Student: The target is bacterial Mini-ribonuclease 3.

Target sequence: MEEMNLRNYAYIGDAVWELFIRQKTTKLTDNAKNLHKITTDKVKASFQAELFHNLEEYLKDEEKEITRRARNLSIPVGRRQIQAEYRQATAFEALIGWLYFYDKQRLQYILDILEKFLIF

Starting minibinder: DREVDILLADAAYDRLREVFREEPGLSLEEARRLAASFERIAERGSPLFRELVEEIVAEYLREVAERNAQ

Co-folded model of the target and the binder:
Amino acid sequence: MEEMNLRNYAYIGDAVWELFIRQKTTKLTDNAKNLHKITTDKVKASFQAELFHNLEEYLKDEEKEITRRARNLSIPVGRRQIQAEYRQATAFEALIGWLYFYDKQRLQYILDILEKFLIF
Amino acid sequence: DREVDILLADAAYDRLREVFREEPGLSLEEARRLAASFERIAERGSPLFRELVEEIVAEYLREVAERNAQ
């Protein structure tokens, strides 16, 4: 898979993940300030990196290869101070975006696993 | 879901706007390669998502061509 494709999947995966989180947070509170804070905490790179570590043992071989390639993408200049988190978050988002188009049933399985790590 | 397709298309649009802004020397050939990558992704998406990506890509390529003609 080309590097350009993986970065594009990560951009889309960011949107997919945020949608998933927002669907859950709107059920937890109707306070706009709390909603924003809770959502931000669950979509930021450090949390995505943590989720990816917890997800690694559940990944198929193809998914491991996709996420390995996504971790090796070039990093924008503004992100180089936090490279490890950024690389892991990019891998997480690329997986989510790729599964959205290639296997929505598998995506749902992965999201069900990740839901167990979502503590609000 | 229509709203989901619009949100995903917005993500593609944001990516293309970022490249356009940050690479002022981008050639039309390079721009076509990025556009083709999104078109390949859209082939697996819903009809609405494909339609939205096609419109976004067309606008992007026009803007690159116009800037390069200046």

All structures and effects on binding described here are computed predictions, not laboratory measurements.

What happens when the binder takes I41F and R44Y together?

Tutor: Both sit in the binder's second helix, where Ile41 rests against target Asn8, Tyr9 and Phe101, and Arg44 against target Phe101 and Tyr102. The design ranks worse than its parent, the starting sequence. It has no reliable placement on the target. Two added rings may crowd the interface, but neither can be blamed alone.

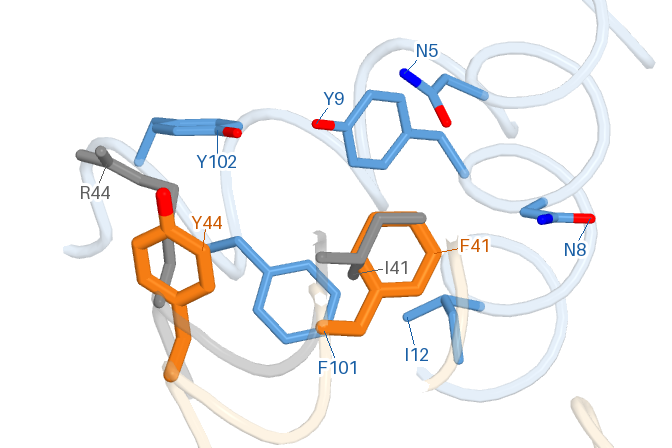
I41F and R44Y near target Asn8, Tyr9, Phe101 and Tyr102, with old side chains gray, new ones orange and target residues blue. In every panel, a dashed line is a polar contact in that particular model; the discussion ignores those that don't recur across predictions.

Student: What about R15Y with E18Y?

Tutor: In the first helix, binder Arg15 hydrogen-bonds to target Asn8 and touches Tyr11 and the like-charged Arg7. Binder Glu18 hydrogen-bonds to that same Tyr11. Predicted binding is weaker. The binding arrangement becomes uncertain, perhaps because the rigid rings fit poorly.

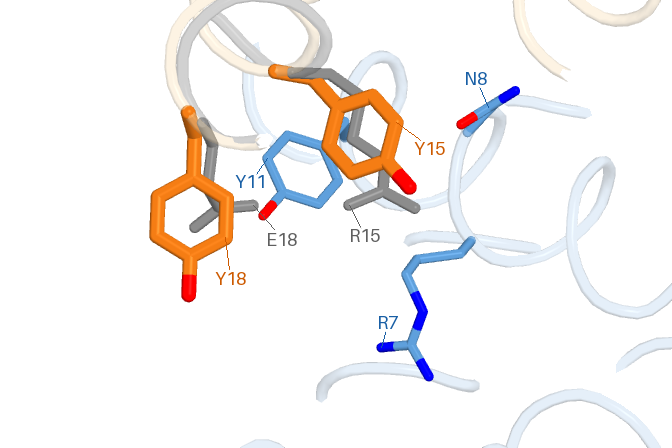
R15Y and E18Y, laid onto the parent's pose, beside target Arg7, Asn8 and Tyr11.

Student: And R15Y alone?

Tutor: This keeps binder Glu18 and replaces only the arginine facing target Arg7, Asn8 and Tyr11. It also ranks worse, with no dependable pose. Tyrosine here is enough to hurt, possibly because it cannot bend between those neighbours.

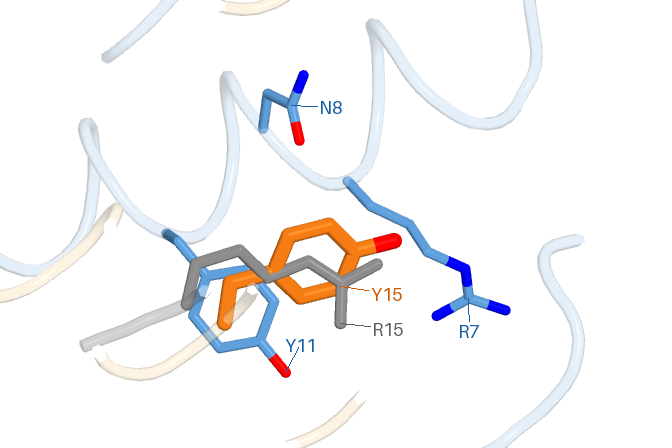
R15Y beside target Arg7, Asn8 and Tyr11.

Student: How do L7V and I41V fare together?

Tutor: Binder Leu7, in the first helix, grazes target Ala15 and Leu19, while binder Ile41 meets target Asn8, Tyr9 and Phe101. The modelled interface deteriorates. No clear docking remains. Shortening residue 41 may loosen the packing, though the pair does not isolate that.

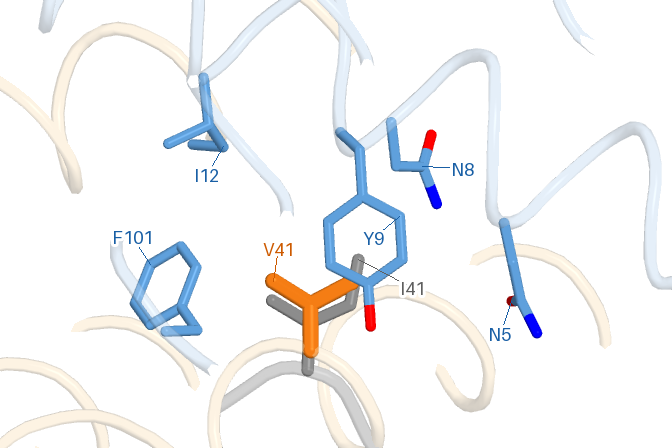
I41V among target Asn8, Tyr9, Ile12 and Phe101.

Student: What does I41S do?

Tutor: It replaces the same isoleucine against target Asn8, Tyr9 and Phe101, and the design ranks worse. Its placement is uncertain, but small, polar serine probably cannot supply the nonpolar surface those rings favor.

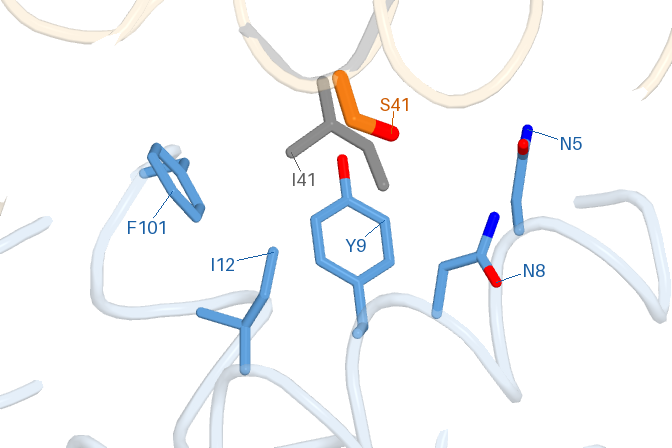
I41S, superimposed on the parent's pose, near target Asn8, Tyr9 and Phe101.

Student: What about L34N?

Tutor: Binder Leu34, in the second helix, lies against target Met4. Predicted binding is far stronger, and this design becomes the parent. Asn34 keeps the Met4 contact and adds a hydrogen bond to target Asn8, while binder Ile41 gains contact with target Ile12. An amide of about leucine's size seems to suit a spot bordered by a polar partner.

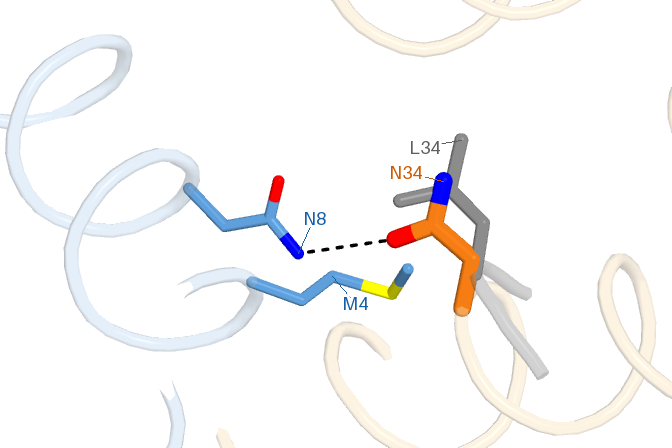
L34N beside target Met4 and Asn8.

Student: With Asn34 carried forward, what does R15A do?

Tutor: Binder Arg15 touches target Arg7 and Tyr11 and bonds to Asn8. The design ranks worse than the new parent. Alanine keeps only the Tyr11 contact, suggesting that relief from charge repulsion does not repay the lost interactions.

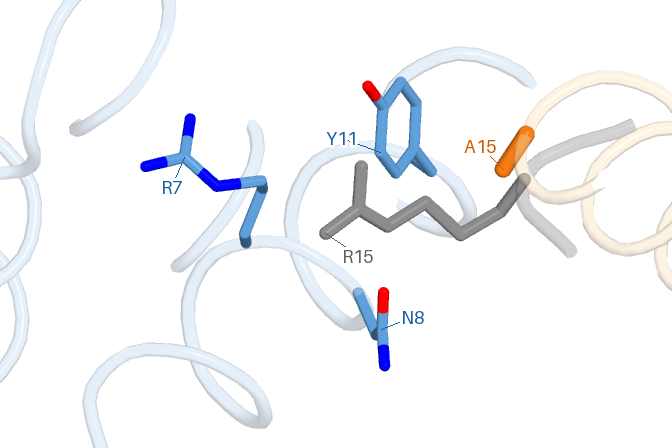
R15A near target Arg7, Asn8 and Tyr11.

Student: And R44M?

Tutor: Binder Arg44 lies along target Phe101 and Tyr102. Predicted binding is far weaker. Yet methionine touches both of the same rings, so the contacts do not explain the drop.

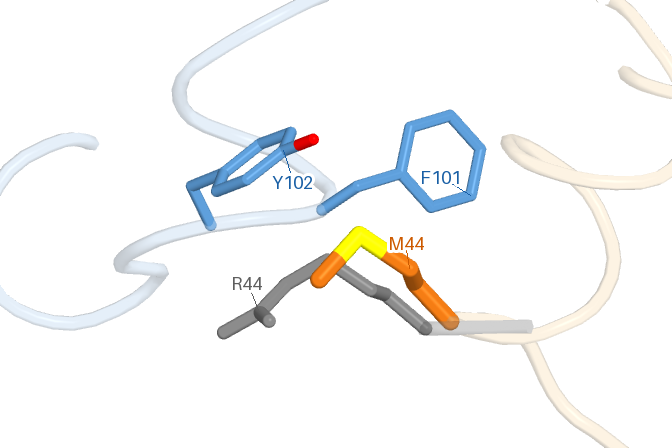
R44M beside target Phe101 and Tyr102.

Student: What if R44M comes with F49Y?

Tutor: Binder Phe49, in the third helix, meets target Phe101, one of the two rings that binder Arg44 touches. This design ranks far worse than the parent and lacks a trustworthy pose. Since R44M alone already does badly, the effect of tyrosine's added hydroxyl is unclear.

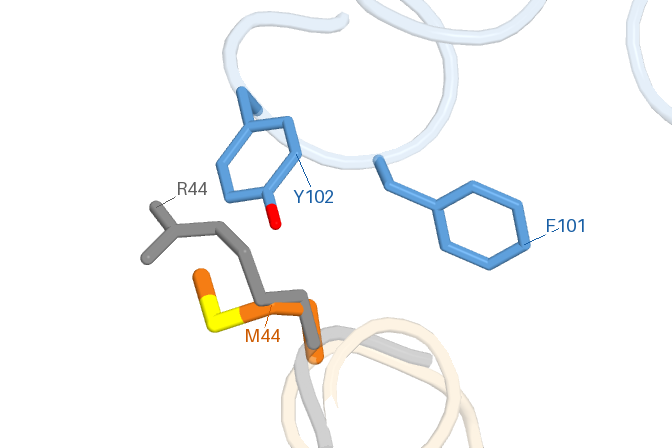
R44M, from the paired mutations, near target Phe101 and Tyr102.

Student: How does F20I fare?

Tutor: Binder Phe20, in the first helix, has no consistent contact with the target. The ranking is about the same, so the parent stays. Isoleucine makes no lasting contact either, although binder Ser37 picks up one with target Met4. The position probably contributes little to the interface directly.

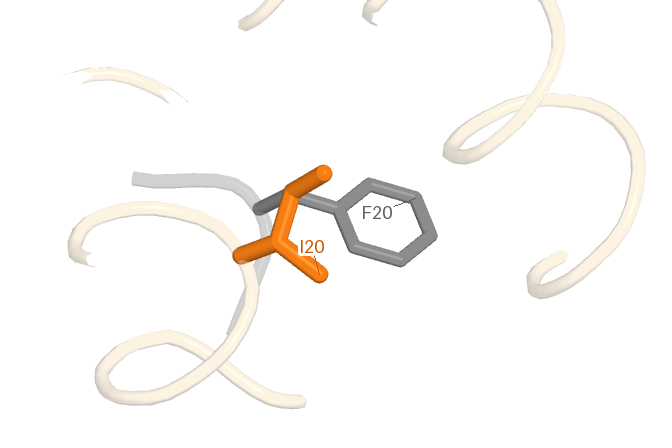
F20I, with no target residue close enough to be drawn.

Student: What about F38W?

Tutor: Binder Phe38, in the second helix, sits against target Asn8 and Ile12. The modelled interface improves, making this the parent. Tryptophan keeps both contacts and hydrogen-bonds to Asn8, plausibly through the ring NH that phenylalanine lacks.

The surroundings shift too. Binder Leu8 gains contact with target Ile12, and binder Ala11 with target Tyr11 and Ile12. Binder Arg15 and Asn34 lose their bonds to Asn8, and binder Ile41 leaves Ile12, so the benefit may reflect broader repacking.

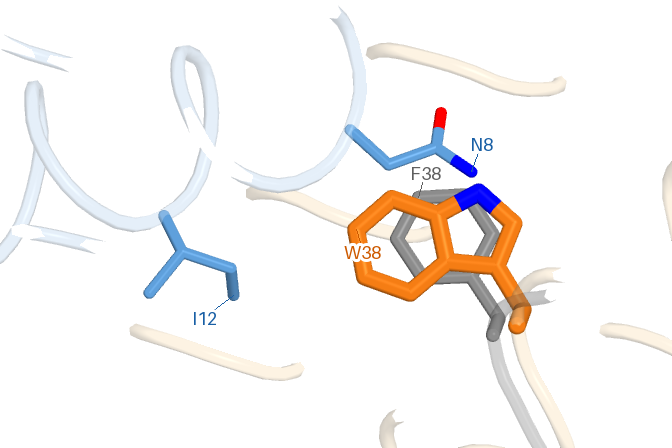
F38W against target Asn8 and Ile12.

Student: On top of Asn34 and Trp38, what do L7V and E18D do?

Tutor: Binder Leu7 only brushes target Ala15 and Leu19, and binder Glu18 bonds to target Tyr11. The design ranks better, and both mutations pass into the parent. Val7 settles against Leu19, Asp18 both bonds to and rests against Tyr11, and binder Arg15 regains its bond to target Asn8. Shorter side chains may let the helix fit more snugly, but neither mutation can be credited separately.

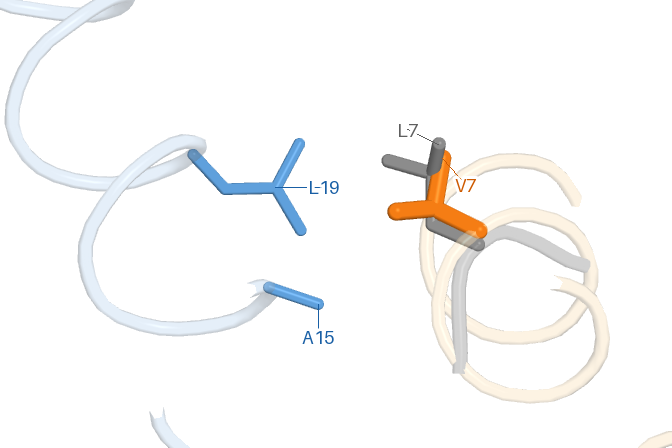
L7V near target Ala15 and Leu19.

Student: And D14N?

Tutor: Binder Asp14, in the first helix, touches target Tyr11. Predicted binding is essentially unchanged, and the mutation is not kept. Asparagine preserves the contact, and binder Arg40 gains a salt bridge to target Glu2. The negative charge at binder position 14 appears dispensable.

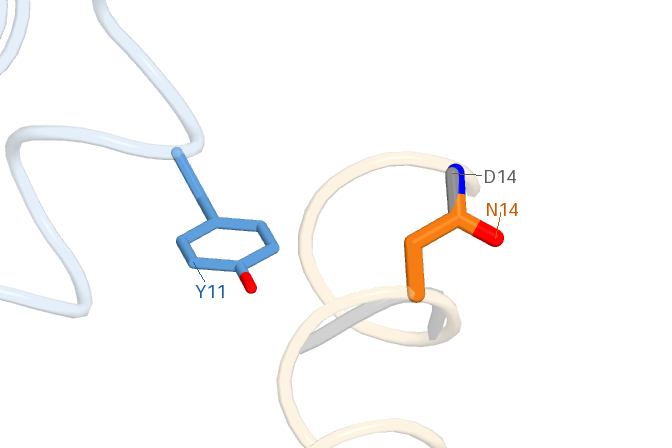
D14N beside target Tyr11.

Student: What happens with R15E?

Tutor: Binder Arg15 now touches target Met4, Arg7 and Tyr11 and bonds to Asn8. The design ranks about level with the parent, which stays. Glu15 keeps the Tyr11 contact, and both it and binder Glu22 form salt bridges with Arg7. However, position 15 no longer reaches Met4 or Asn8, and binder Ser37 and Trp38 also lose their Asn8 bonds. The gains and losses may cancel.

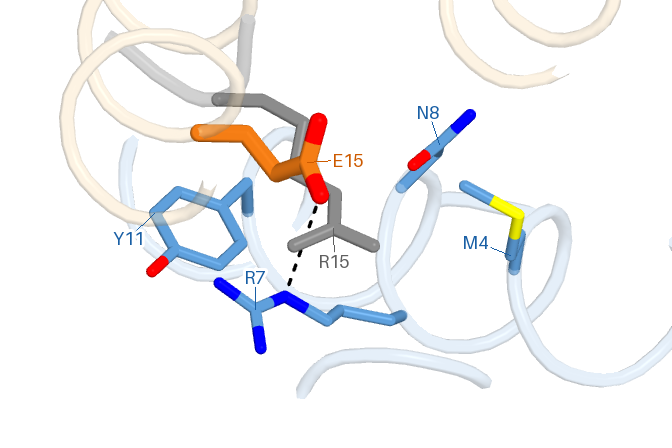
R15E among target Met4, Arg7, Asn8 and Tyr11.

Student: What about L16G?

Tutor: Binder Leu16, in the first helix, makes only glancing contact with target Met4. The modelled interface deteriorates sharply, leaving no reliable pose. So slight a contact hardly explains that. More likely, glycine destabilizes the helix or removes packing within the binder.

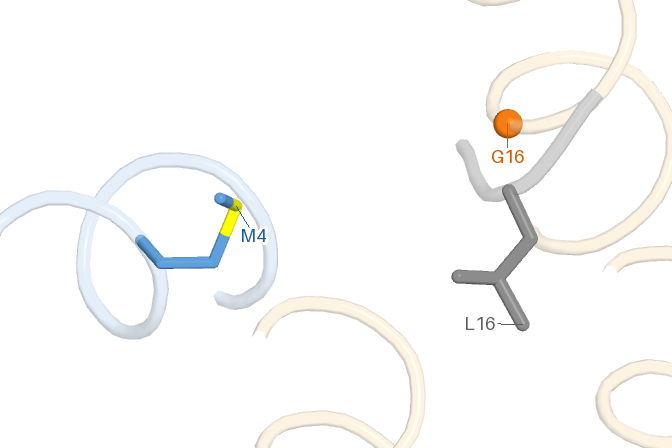
L16G near target Met4.

Student: How do V7M and R44L fare together?

Tutor: Binder Val7 meets target Leu19, and binder Arg44 meets target Phe101 and Tyr102. The ranking hardly moves, and neither mutation is carried forward. Both new side chains keep those contacts, which suggests that other nonpolar groups can serve here.

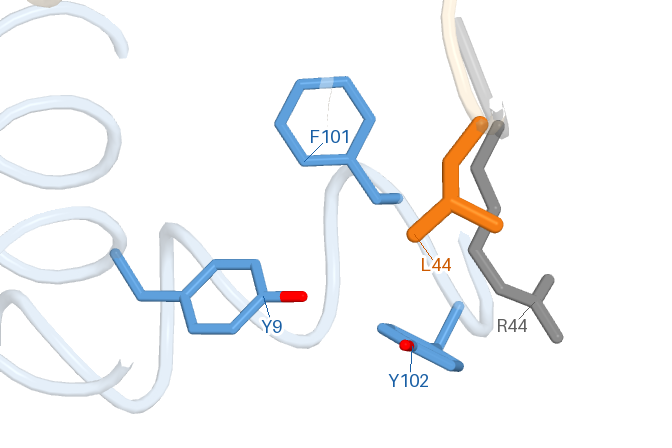
R44L near target Tyr9, Phe101 and Tyr102.

Student: And L8K?

Tutor: Binder Leu8, in the first helix, nestles against target Ile12 and Tyr100. Predicted binding is far weaker. The binder has no clear placement, probably because burying lysine's charge in this nonpolar patch is costly.

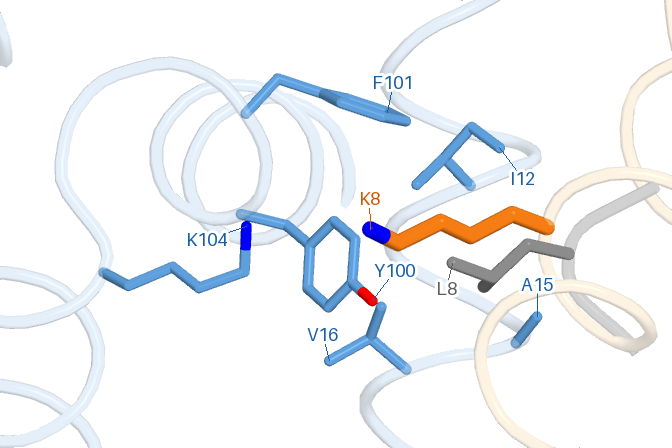
L8K, laid onto the parent's pose, near target Ile12, Val16, Tyr100 and Lys104.

Student: What does R44G do?

Tutor: It removes the binder side chain lying on target Phe101 and Tyr102. Predicted binding holds about steady, and the parent is retained. Glycine only skims Phe101, while binder Asn34 regains its bond to target Asn8. Packing from position 44 seems optional in this parent, which leaves methionine's poor showing in an earlier one unexplained.

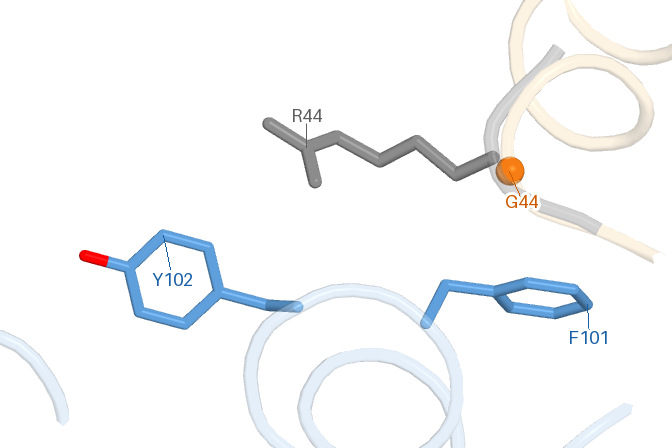
R44G beside target Phe101 and Tyr102.

Student: What about L8K with R44A?

Tutor: Binder Leu8 contacts target Ile12 and Tyr100, and binder Arg44 contacts target Phe101 and Tyr102. The design ranks far worse, with no convincing docked arrangement. Lysine is the likely cause, since it does similar damage alone and this parent tolerates even glycine at 44.

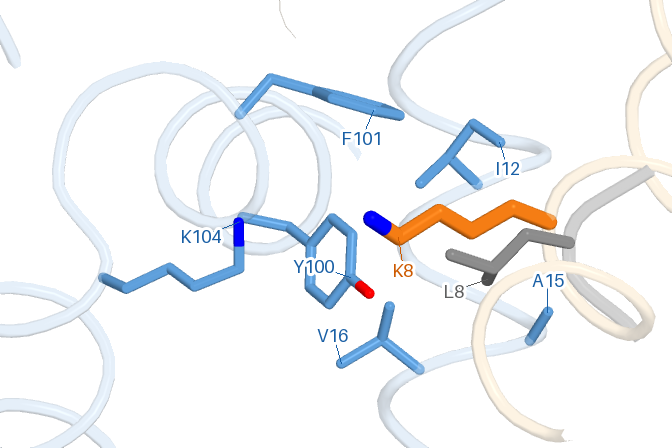
L8K, from the paired mutations, overlaid on the parent's pose near target Ile12, Val16, Tyr100 and Lys104.

Student: Which design is best overall?

Tutor: The one carrying L7V, E18D, L34N and F38W. It ranks far better than the start, and its interface is predicted with confidence.

Final sequence: DREVDIVLADAAYDRLRDVFREEPGLSLEEARRNAASWERIAERGSPLFRELVEEIVAEYLREVAERNAQ

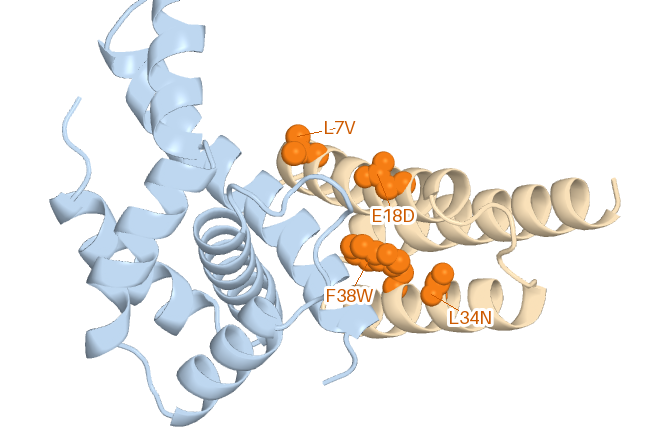
The final complex, with the target pale blue, the binder pale orange and side chains that differ from the start as orange spheres.

Student: So what does this target want from a binder?

Tutor: The predictions favor hydrogen-bond partners around target Asn8, flanked by close nonpolar packing. In the best design, binder Arg15, Ser37 and Trp38 supply those bonds, with Trp38 also covering target Ile12. Asparagine is strongly preferred to leucine at binder position 34, beside target Met4, though its own bond to Asn8 comes and goes.

For packing, they favor binder Val4 and Val7 on target Leu19, binder Leu8 on target Ile12 and Tyr100, and binder Ile41 and Phe49 on target Phe101. Target Tyr11 is met by compact binder side chains: Ala11, Asp14 and the hydrogen-bonding Asp18.

The binder tolerates asparagine at 14, glutamate at 15, isoleucine at 20 and glycine at 44. The predictions argue against lysine at 8, tyrosine or alanine at 15, glycine at 16, serine at 41 and, at least in an earlier parent, methionine at 44.